# Fitting a helical minibinder to a YciI family protein

The site on this YciI family protein from Micrococcaceae poses a problem of mixed chemistry. Its strands present aliphatic and aromatic side chains among hydroxyls and charges, while a nearby loop sets a tryptophan among arginines. An 80-residue helical binder has to cover the nonpolar surface without stranding polar groups away from water. Every structure and outcome here is a computational prediction, and none comes from an experiment.

Target sequence: MFVVSITYTSPGELVASHRPAHVEWLKAAFARGSLDLAGSKSTKDRGLLLTTHSDRESLEAELDQDPYRIHNVATHTITEFDATMTSRRWPRPDSVQ

Starting binder: SQQFAETMMLLMEFLMELYEEGGPESRNFQILFNAMFALSRQDPEIFELMEEFEEEFENASDQLKVMEKYYELIEKALFN

Backbone model:
């Protein structure tokens, strides 16, 4: 799994002009099952994605289609982690159906 | 390592927001907490702090205060 940090690199008005397209891209990723979580901090100009990709290359291909990336208003930072090591007290919700 | 440290702090900030929105039983809080725990395995000192946080948080009468405490402890350990 991956944590993707989104850093906004353009003025807020320009970023906001691309947000509708970015939200549609997020919805498509949720529908494919490639996202577990998406969030934005109003006070930090940062976004967060938790992704379910099995490899970095497939994640990078999807991120290349993010309207924020296409229009150069944000950058992505990718951190990989092993999701099989979970808290003993906080099981992953998607693994419990 | 700077990327790891910044990522951990970002996750902790979002975790506190998710707590305020839906509490510790919410799906998004649980997803994010599990992700933080798994990521923390990359640094034994941070992993130990996450284990302590989990135990103290579960037993706390004021869970937000515990999250604020461990935000500071994790920040100190990451950026000493």
């Amino acid at each position: 799994m991956f944590v993707v940090s989104i850093t906004y690199t353009s003025p807020g008005e320009l970023v906001a002009s691309h947000r509708p397209a970015h939200v549609e891209w997020l919805k498509a990723a949720f529908a494919r099952g490639s996202l577990d979580l998406a969030g934005s901090k109003s006070t930090k100009d940062r976004g967060l994605l938790l992704t379910t990709h099995s490899d970095r290359e497939s994640l990078e291909a999807e991120l290349d289609q993010d309207p924020y990336r296409i229009h150069n208003v944000a950058t992505h930072t990718i951190t990989e982690f092993d999701a099989t090591m979970t808290s003993r007290r906080w099981p992953r919700p998607d693994s419990v159906q | 390592s700077q990327q790891f440290a910044e990522t951990m702090m970002l996750l902790m900030e979002f975790l506190m927001e998710l707590y305020e929105e839906g509490g510790p039983e919410s799906r998004n809080f649980q997803i994010l907490f599990n992700a933080m725990f798994a990521l923390s395995r990359q640094d034994p000192e941070i992993f130990e702090l996450m284990e302590e946080f989990e135990e103290e948080f579960e037993n706390a009468s004021d869970q937000l205060k515990v999250m604020e405490k461990y935000y500071e402890l994790i920040e100190k350990a990451l950026f000493n």

Mutations are always in the binder. Each mutant is compared with the working design, the best sequence up to that point.

## 1. Positions 37, 39 and 58

With leucine in place of Phe37, arginine in place of Leu39 and asparagine in place of Glu58, predicted binding is far weaker. Originally, Phe37 and Leu39 of helix 2 rest against target Ser87 and Phe81, respectively, and Glu58 of helix 3 pairs with target Arg89. The mutant cannot be placed reliably on the target. A charge beside target Phe81 is a plausible culprit, but the three changes cannot be separated. The starting design stays.

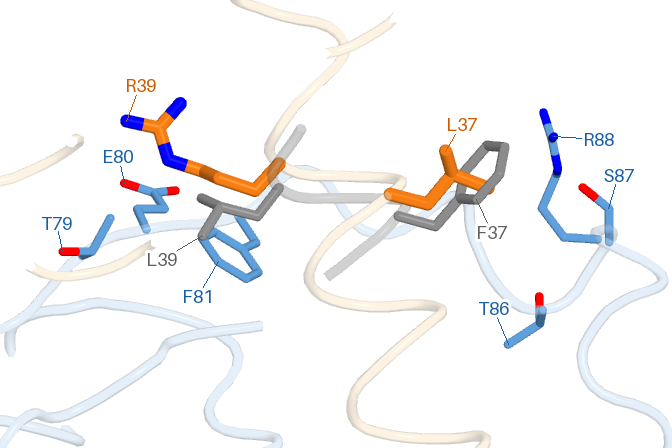
Arginine in place of Leu39 and leucine in place of Phe37, with old side chains gray, new ones orange, and target residues, including Phe81 and Ser87, blue. In every panel, a dashed line is a polar contact in that particular model; the text follows the consensus of the predictions, so the two can differ.

## 2. Positions 13, 34 and 58

Glutamine in place of Glu13, glutamine in place of Asn34 and lysine in place of Glu58 leave predicted affinity about the same. Positions 13 and 58 let go of target Lys41 and Arg89. Gln34 lies against target Arg88 and Trp90 but lacks the asparagine's hydrogen bonds to the loop backbone. These polar contacts seem dispensable, though the mutant is not kept.

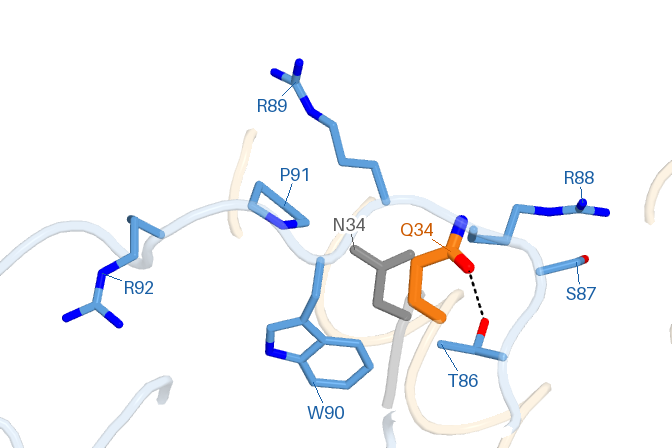
Glutamine in place of Asn34, beside the target loop from Thr86 to Arg92.

## 3. Positions 11, 41 and 55

Combining arginine in place of Leu11, leucine in place of Arg41 and serine in place of Glu55 is predicted to destabilize the complex severely. Leu11 of helix 1 normally sits on target Val3 and Leu48, Arg41 meets target Met85, and Glu55 has no lasting partner. No dependable bound arrangement emerges, so the cost of burying arginine at 11 is only a likely explanation. All three are dropped.

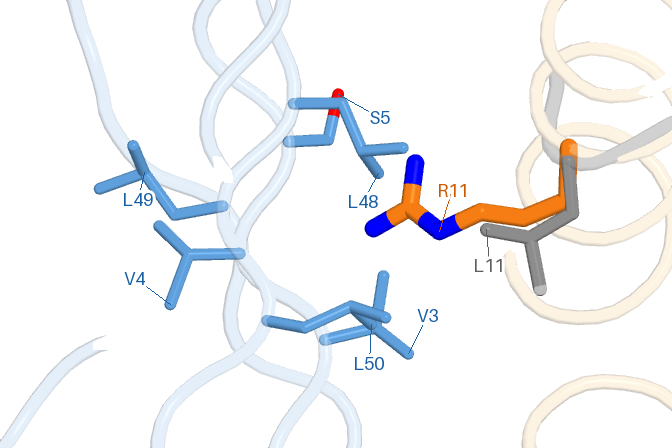
Arginine in place of Leu11, superimposed on the earlier design's pose, near target Val3, Leu48 and Leu50.

## 4. Position 10

Methionine in place of Leu10 makes little difference to predicted binding. This helix 1 side chain still leans on target Arg46 and now reaches target Ser5, to no evident benefit. Leucine stays.

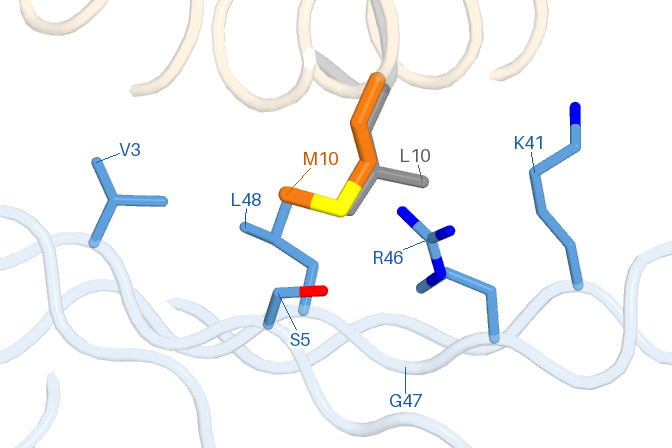
Methionine in place of Leu10, with target Ser5, Arg46 and Leu48.

## 5. Position 31

Glycine in place of Ile31 is predicted to impair binding. The isoleucine lies against target Pro93, whereas glycine only grazes target Leu50, and binder Asn34 loses its packing against target Pro91. Removing the side chain probably leaves a gap and makes helix 2 more flexible. Isoleucine is retained.

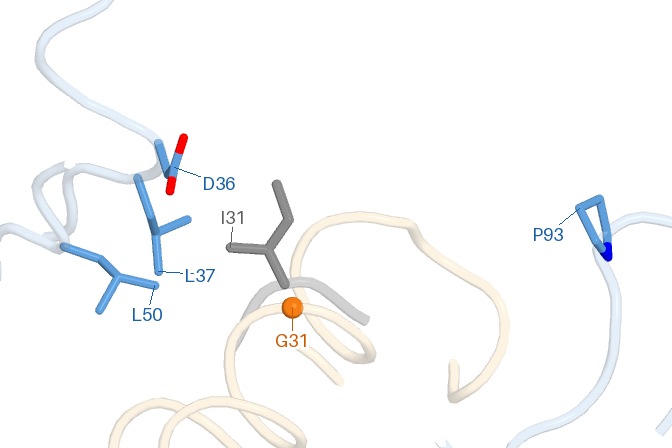
Glycine in place of Ile31, near target Leu37, Leu50 and Pro93.

## 6. Position 14

Predicted affinity is essentially unchanged with tryptophan in place of Phe14. From helix 1, phenylalanine covers target Gly39, Ser40, Lys41 and Leu48. The indole trades target Ser40 and Lys41 for target Leu37 and Ala38. Since glycine has no side chain, this patch may leave room for either flat ring. The working design keeps phenylalanine.

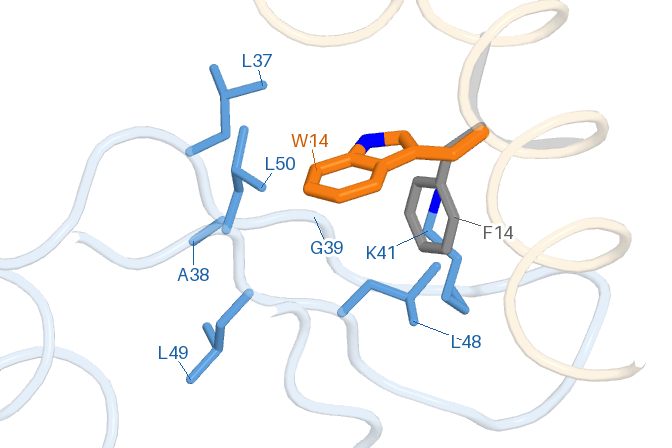
Tryptophan in place of Phe14, with target Leu37, Ala38, Gly39 and Leu48.

## 7. Position 11

Methionine in place of Leu11 is predicted to stabilize the complex. It touches the same target residues, Val3 and Leu48, while neighbouring binder Leu10 gains contact with that leucine and binder Arg27 leaves target Pro93. An unbranched, flexible chain may let helix 1 settle more comfortably on the strands. This mutant becomes the working design.

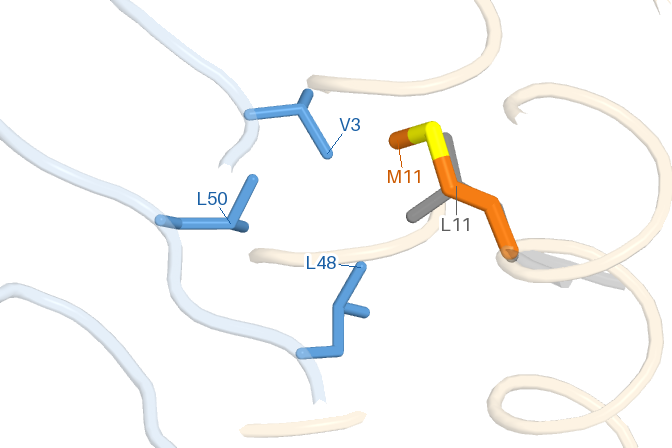
Methionine in place of Leu11, beside target Val3, Leu48 and Leu50.

## 8. Position 33

Isoleucine in place of Phe33 has no appreciable effect on predicted binding. This helix 2 position gives up target Ser87 but holds target Trp90, which binder Phe37 now also touches, perhaps in compensation. The mutation is set aside.

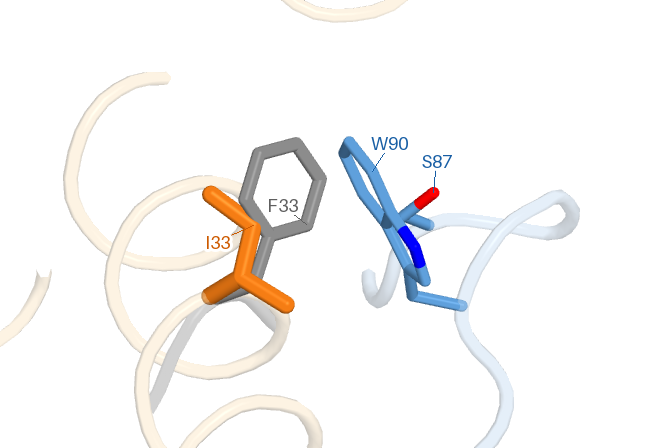
Isoleucine in place of Phe33, with target Ser87 and Trp90.

## 9. Position 14

With leucine in place of Phe14, predicted affinity decreases. Leucine keeps target Gly39 and Leu48 but no longer reaches Ser40, Lys41 or Gly47, and binder Thr7 loses its hydrogen bond to target Thr79. Given that tryptophan is tolerated, the patch seems to need a broad ring as well as hydrophobicity. Phe14 remains.

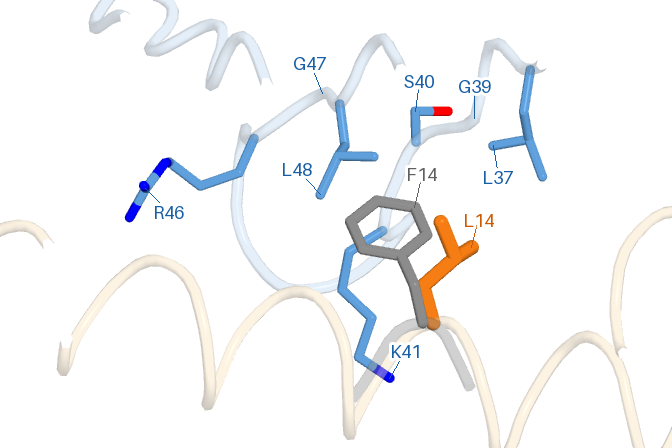
Leucine in place of Phe14, near target Gly39, Ser40, Lys41 and Leu48.

## 10. Positions 3, 10 and 54

Phenylalanine in place of Gln3, aspartate in place of Leu10 and glutamine in place of Glu54 together give weaker predicted binding. Phe3 still touches target Thr77 but cannot reproduce the hydrogen bonds to target Thr79 and the Ile78 backbone. Asp10 forms a salt bridge with target Arg46 while losing Ser5 and Leu48. On helix 3, Gln54 merely brushes the target loop where glutamate bonds to Ser87 and the Arg89 backbone. Any of these losses could matter, and none of the mutations is kept.

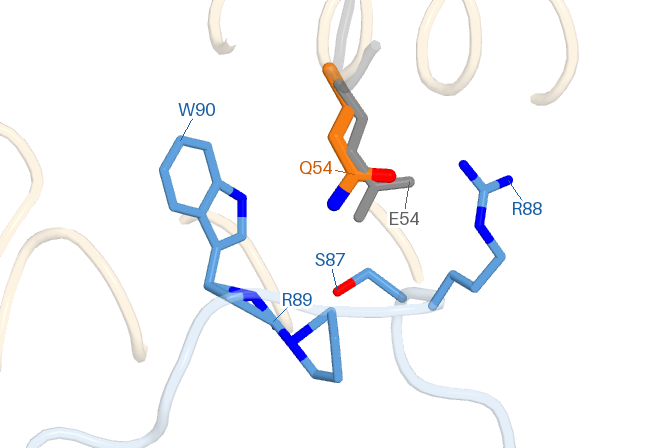
Glutamine in place of Glu54, beside target Ser87, Arg88, Arg89 and Trp90.

## 11. Position 51

Arginine in place of Glu51 leaves predicted binding much as it is. This helix 3 glutamate only skims target Arg88, and arginine finds no steady partner, so the position is probably too peripheral for charge reversal to matter. Glutamate stays.

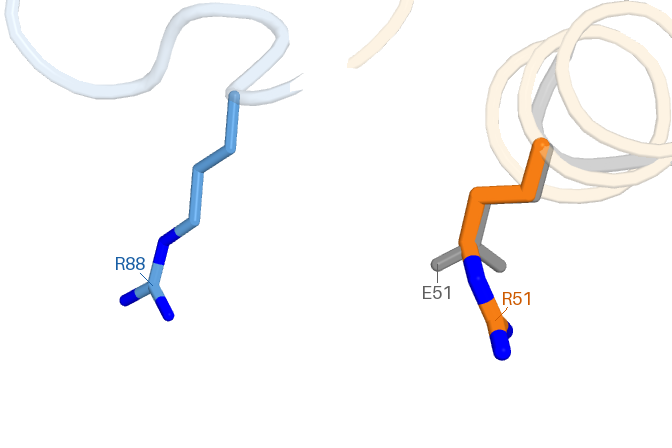
Arginine in place of Glu51, with target Arg88.

## 12. Position 54

Aspartate in place of Glu54 is predicted to be roughly neutral for binding. The shorter acid exchanges the loop hydrogen bonds for salt bridges with target Arg88 and Arg89, while binder Phe33 and Phe57 lose contact with target Trp90. Gains and losses may cancel, and the working design is unaltered.

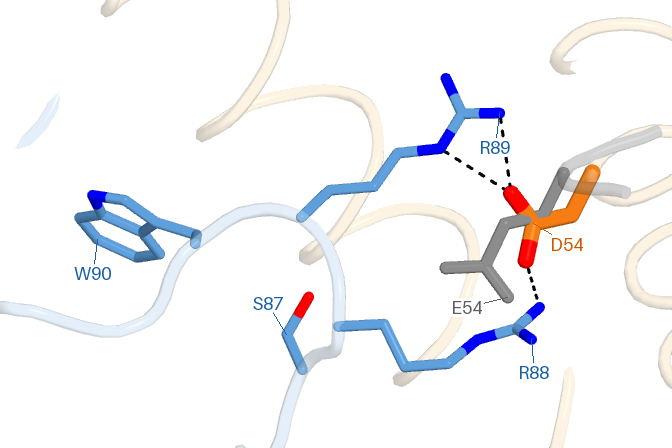
Aspartate in place of Glu54, near target Arg88, Arg89 and Trp90.

## 13. Position 55

With histidine in place of Glu55, predicted affinity holds about steady. Either side chain makes only glancing contact from helix 3 to target Arg89, so little seems at stake. Histidine is not adopted.

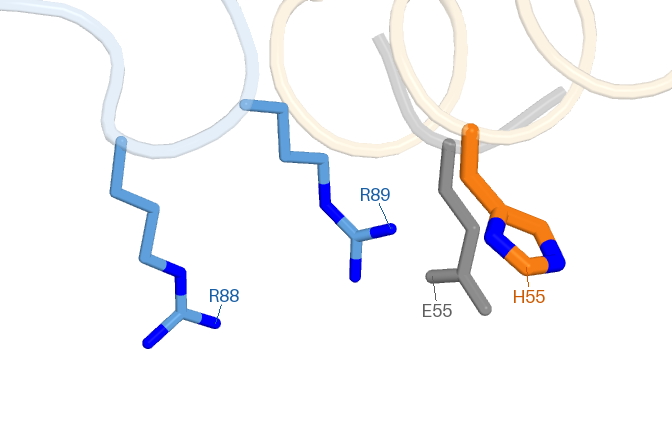
Histidine in place of Glu55, with target Arg88 and Arg89.

## 14. Position 34

Methionine in place of Asn34 brings no clear change in predicted binding. It rests on target Trp90 but forfeits the hydrogen bonds to the backbone of target Trp90 and Pro91. As in the second mutant, those bonds appear to add little, perhaps because water can replace them. Asparagine remains.

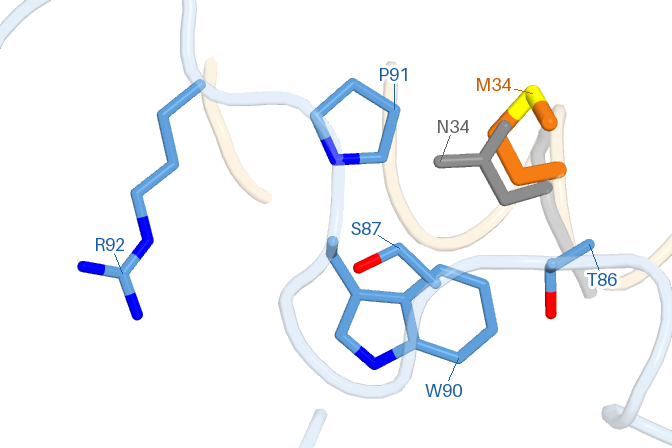
Methionine in place of Asn34, beside target Trp90, Pro91 and Arg92.

## 15. Position 28

Arginine in place of Asn28 is predicted to improve binding. Early in helix 2, it maintains contact with target Leu37 and adds a hydrogen bond to the backbone of target Ala38. Its length plausibly lets it lie along a nonpolar residue while reaching a polar partner. Elsewhere, binder Asn34 picks up target Thr86 and binder Glu54 comes off target Trp90. Arg28 joins Met11 in the working design.

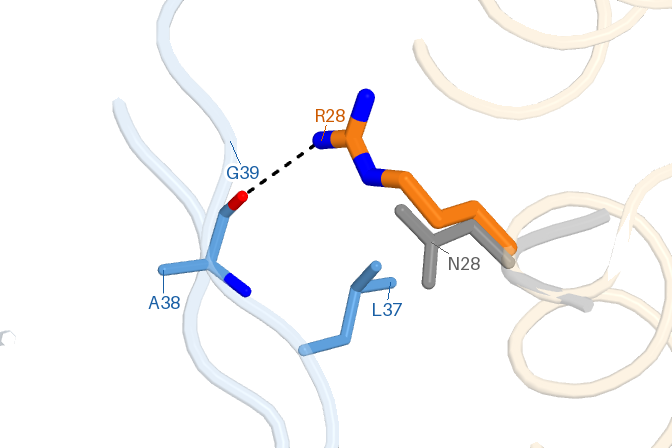
Arginine in place of Asn28, with target Leu37, Ala38 and Gly39.

## 16. Positions 6, 18 and 38

With aspartate in place of Glu6, tyrosine in place of Leu18 and serine in place of Ala38, predicted affinity increases. On helix 1, Asp6 makes a salt bridge to target Arg46 where glutamate has no consistent partner, and Tyr18 lies against target Leu37, which leucine scarcely reaches. On helix 2, Ser38 keeps target Phe81 but loses a backbone hydrogen bond to target Met85. Binder Glu58 also stops packing against target Arg89. The new helix 1 contacts could explain the gain, but no mutation is tested alone. All three are carried forward.

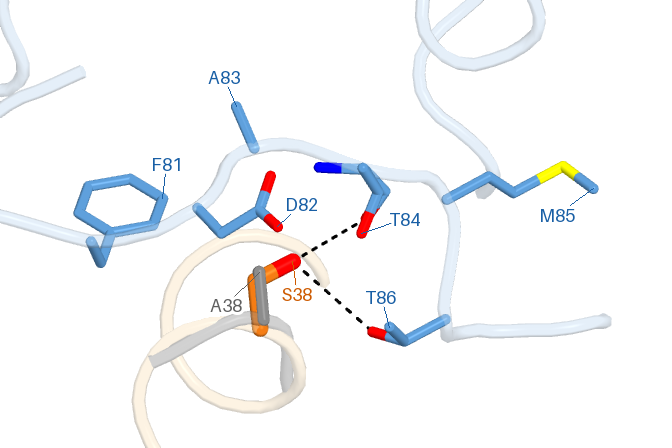
Serine in place of binder Ala38, near target Phe81 and Met85.

## The resulting design

The best design overall carries Asp6, Met11, Tyr18, Arg28 and Ser38. Its predicted binding is far stronger than the starting design's, and its interface is modelled with confidence. Arg28 still touches target Leu37, although its hydrogen bond to the target backbone is no longer seen.

Final binder: SQQFADTMMLMMEFLMEYYEEGGPESRRFQILFNAMFSLSRQDPEIFELMEEFEEEFENASDQLKVMEKYYELIEKALFN

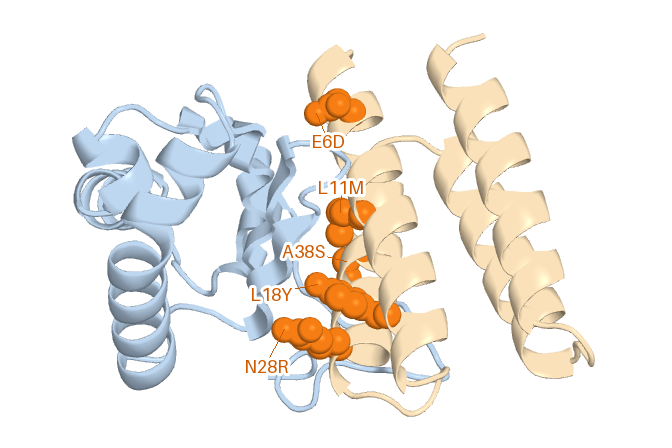
The whole final complex, with the target pale blue, the binder pale orange and side chains that differ from the start as orange spheres.

## What this target wants

The predictions favor a nonpolar centre over the target's strands. That means methionine at binder position 11 against target Val3 and Leu48, an aromatic ring at 14 over target Gly39, and a substantial side chain at 31. Binder Tyr18, Arg28, Ile31 and Leu32 gather around target Leu37, with arginine preferred to asparagine at 28, while binder Ala35, Ser38 and Leu39 cover target Phe81.

Around this centre, the favored design matches polar groups: binder Gln3 and Thr7 to target Thr79, Asp6 to target Arg46, Glu17 to target Lys41, and an acid at 54 to the arginine-rich loop. Their individual worth is less certain. The single substitutions tried at 33, 34, 51 and 55 offer no predicted gain.

The predictions argue against shrinking the ring at 14 to leucine or putting glycine at 31. More tentatively, since the evidence comes from combined mutations, they also discourage charges at the nonpolar positions 10, 11 and 39.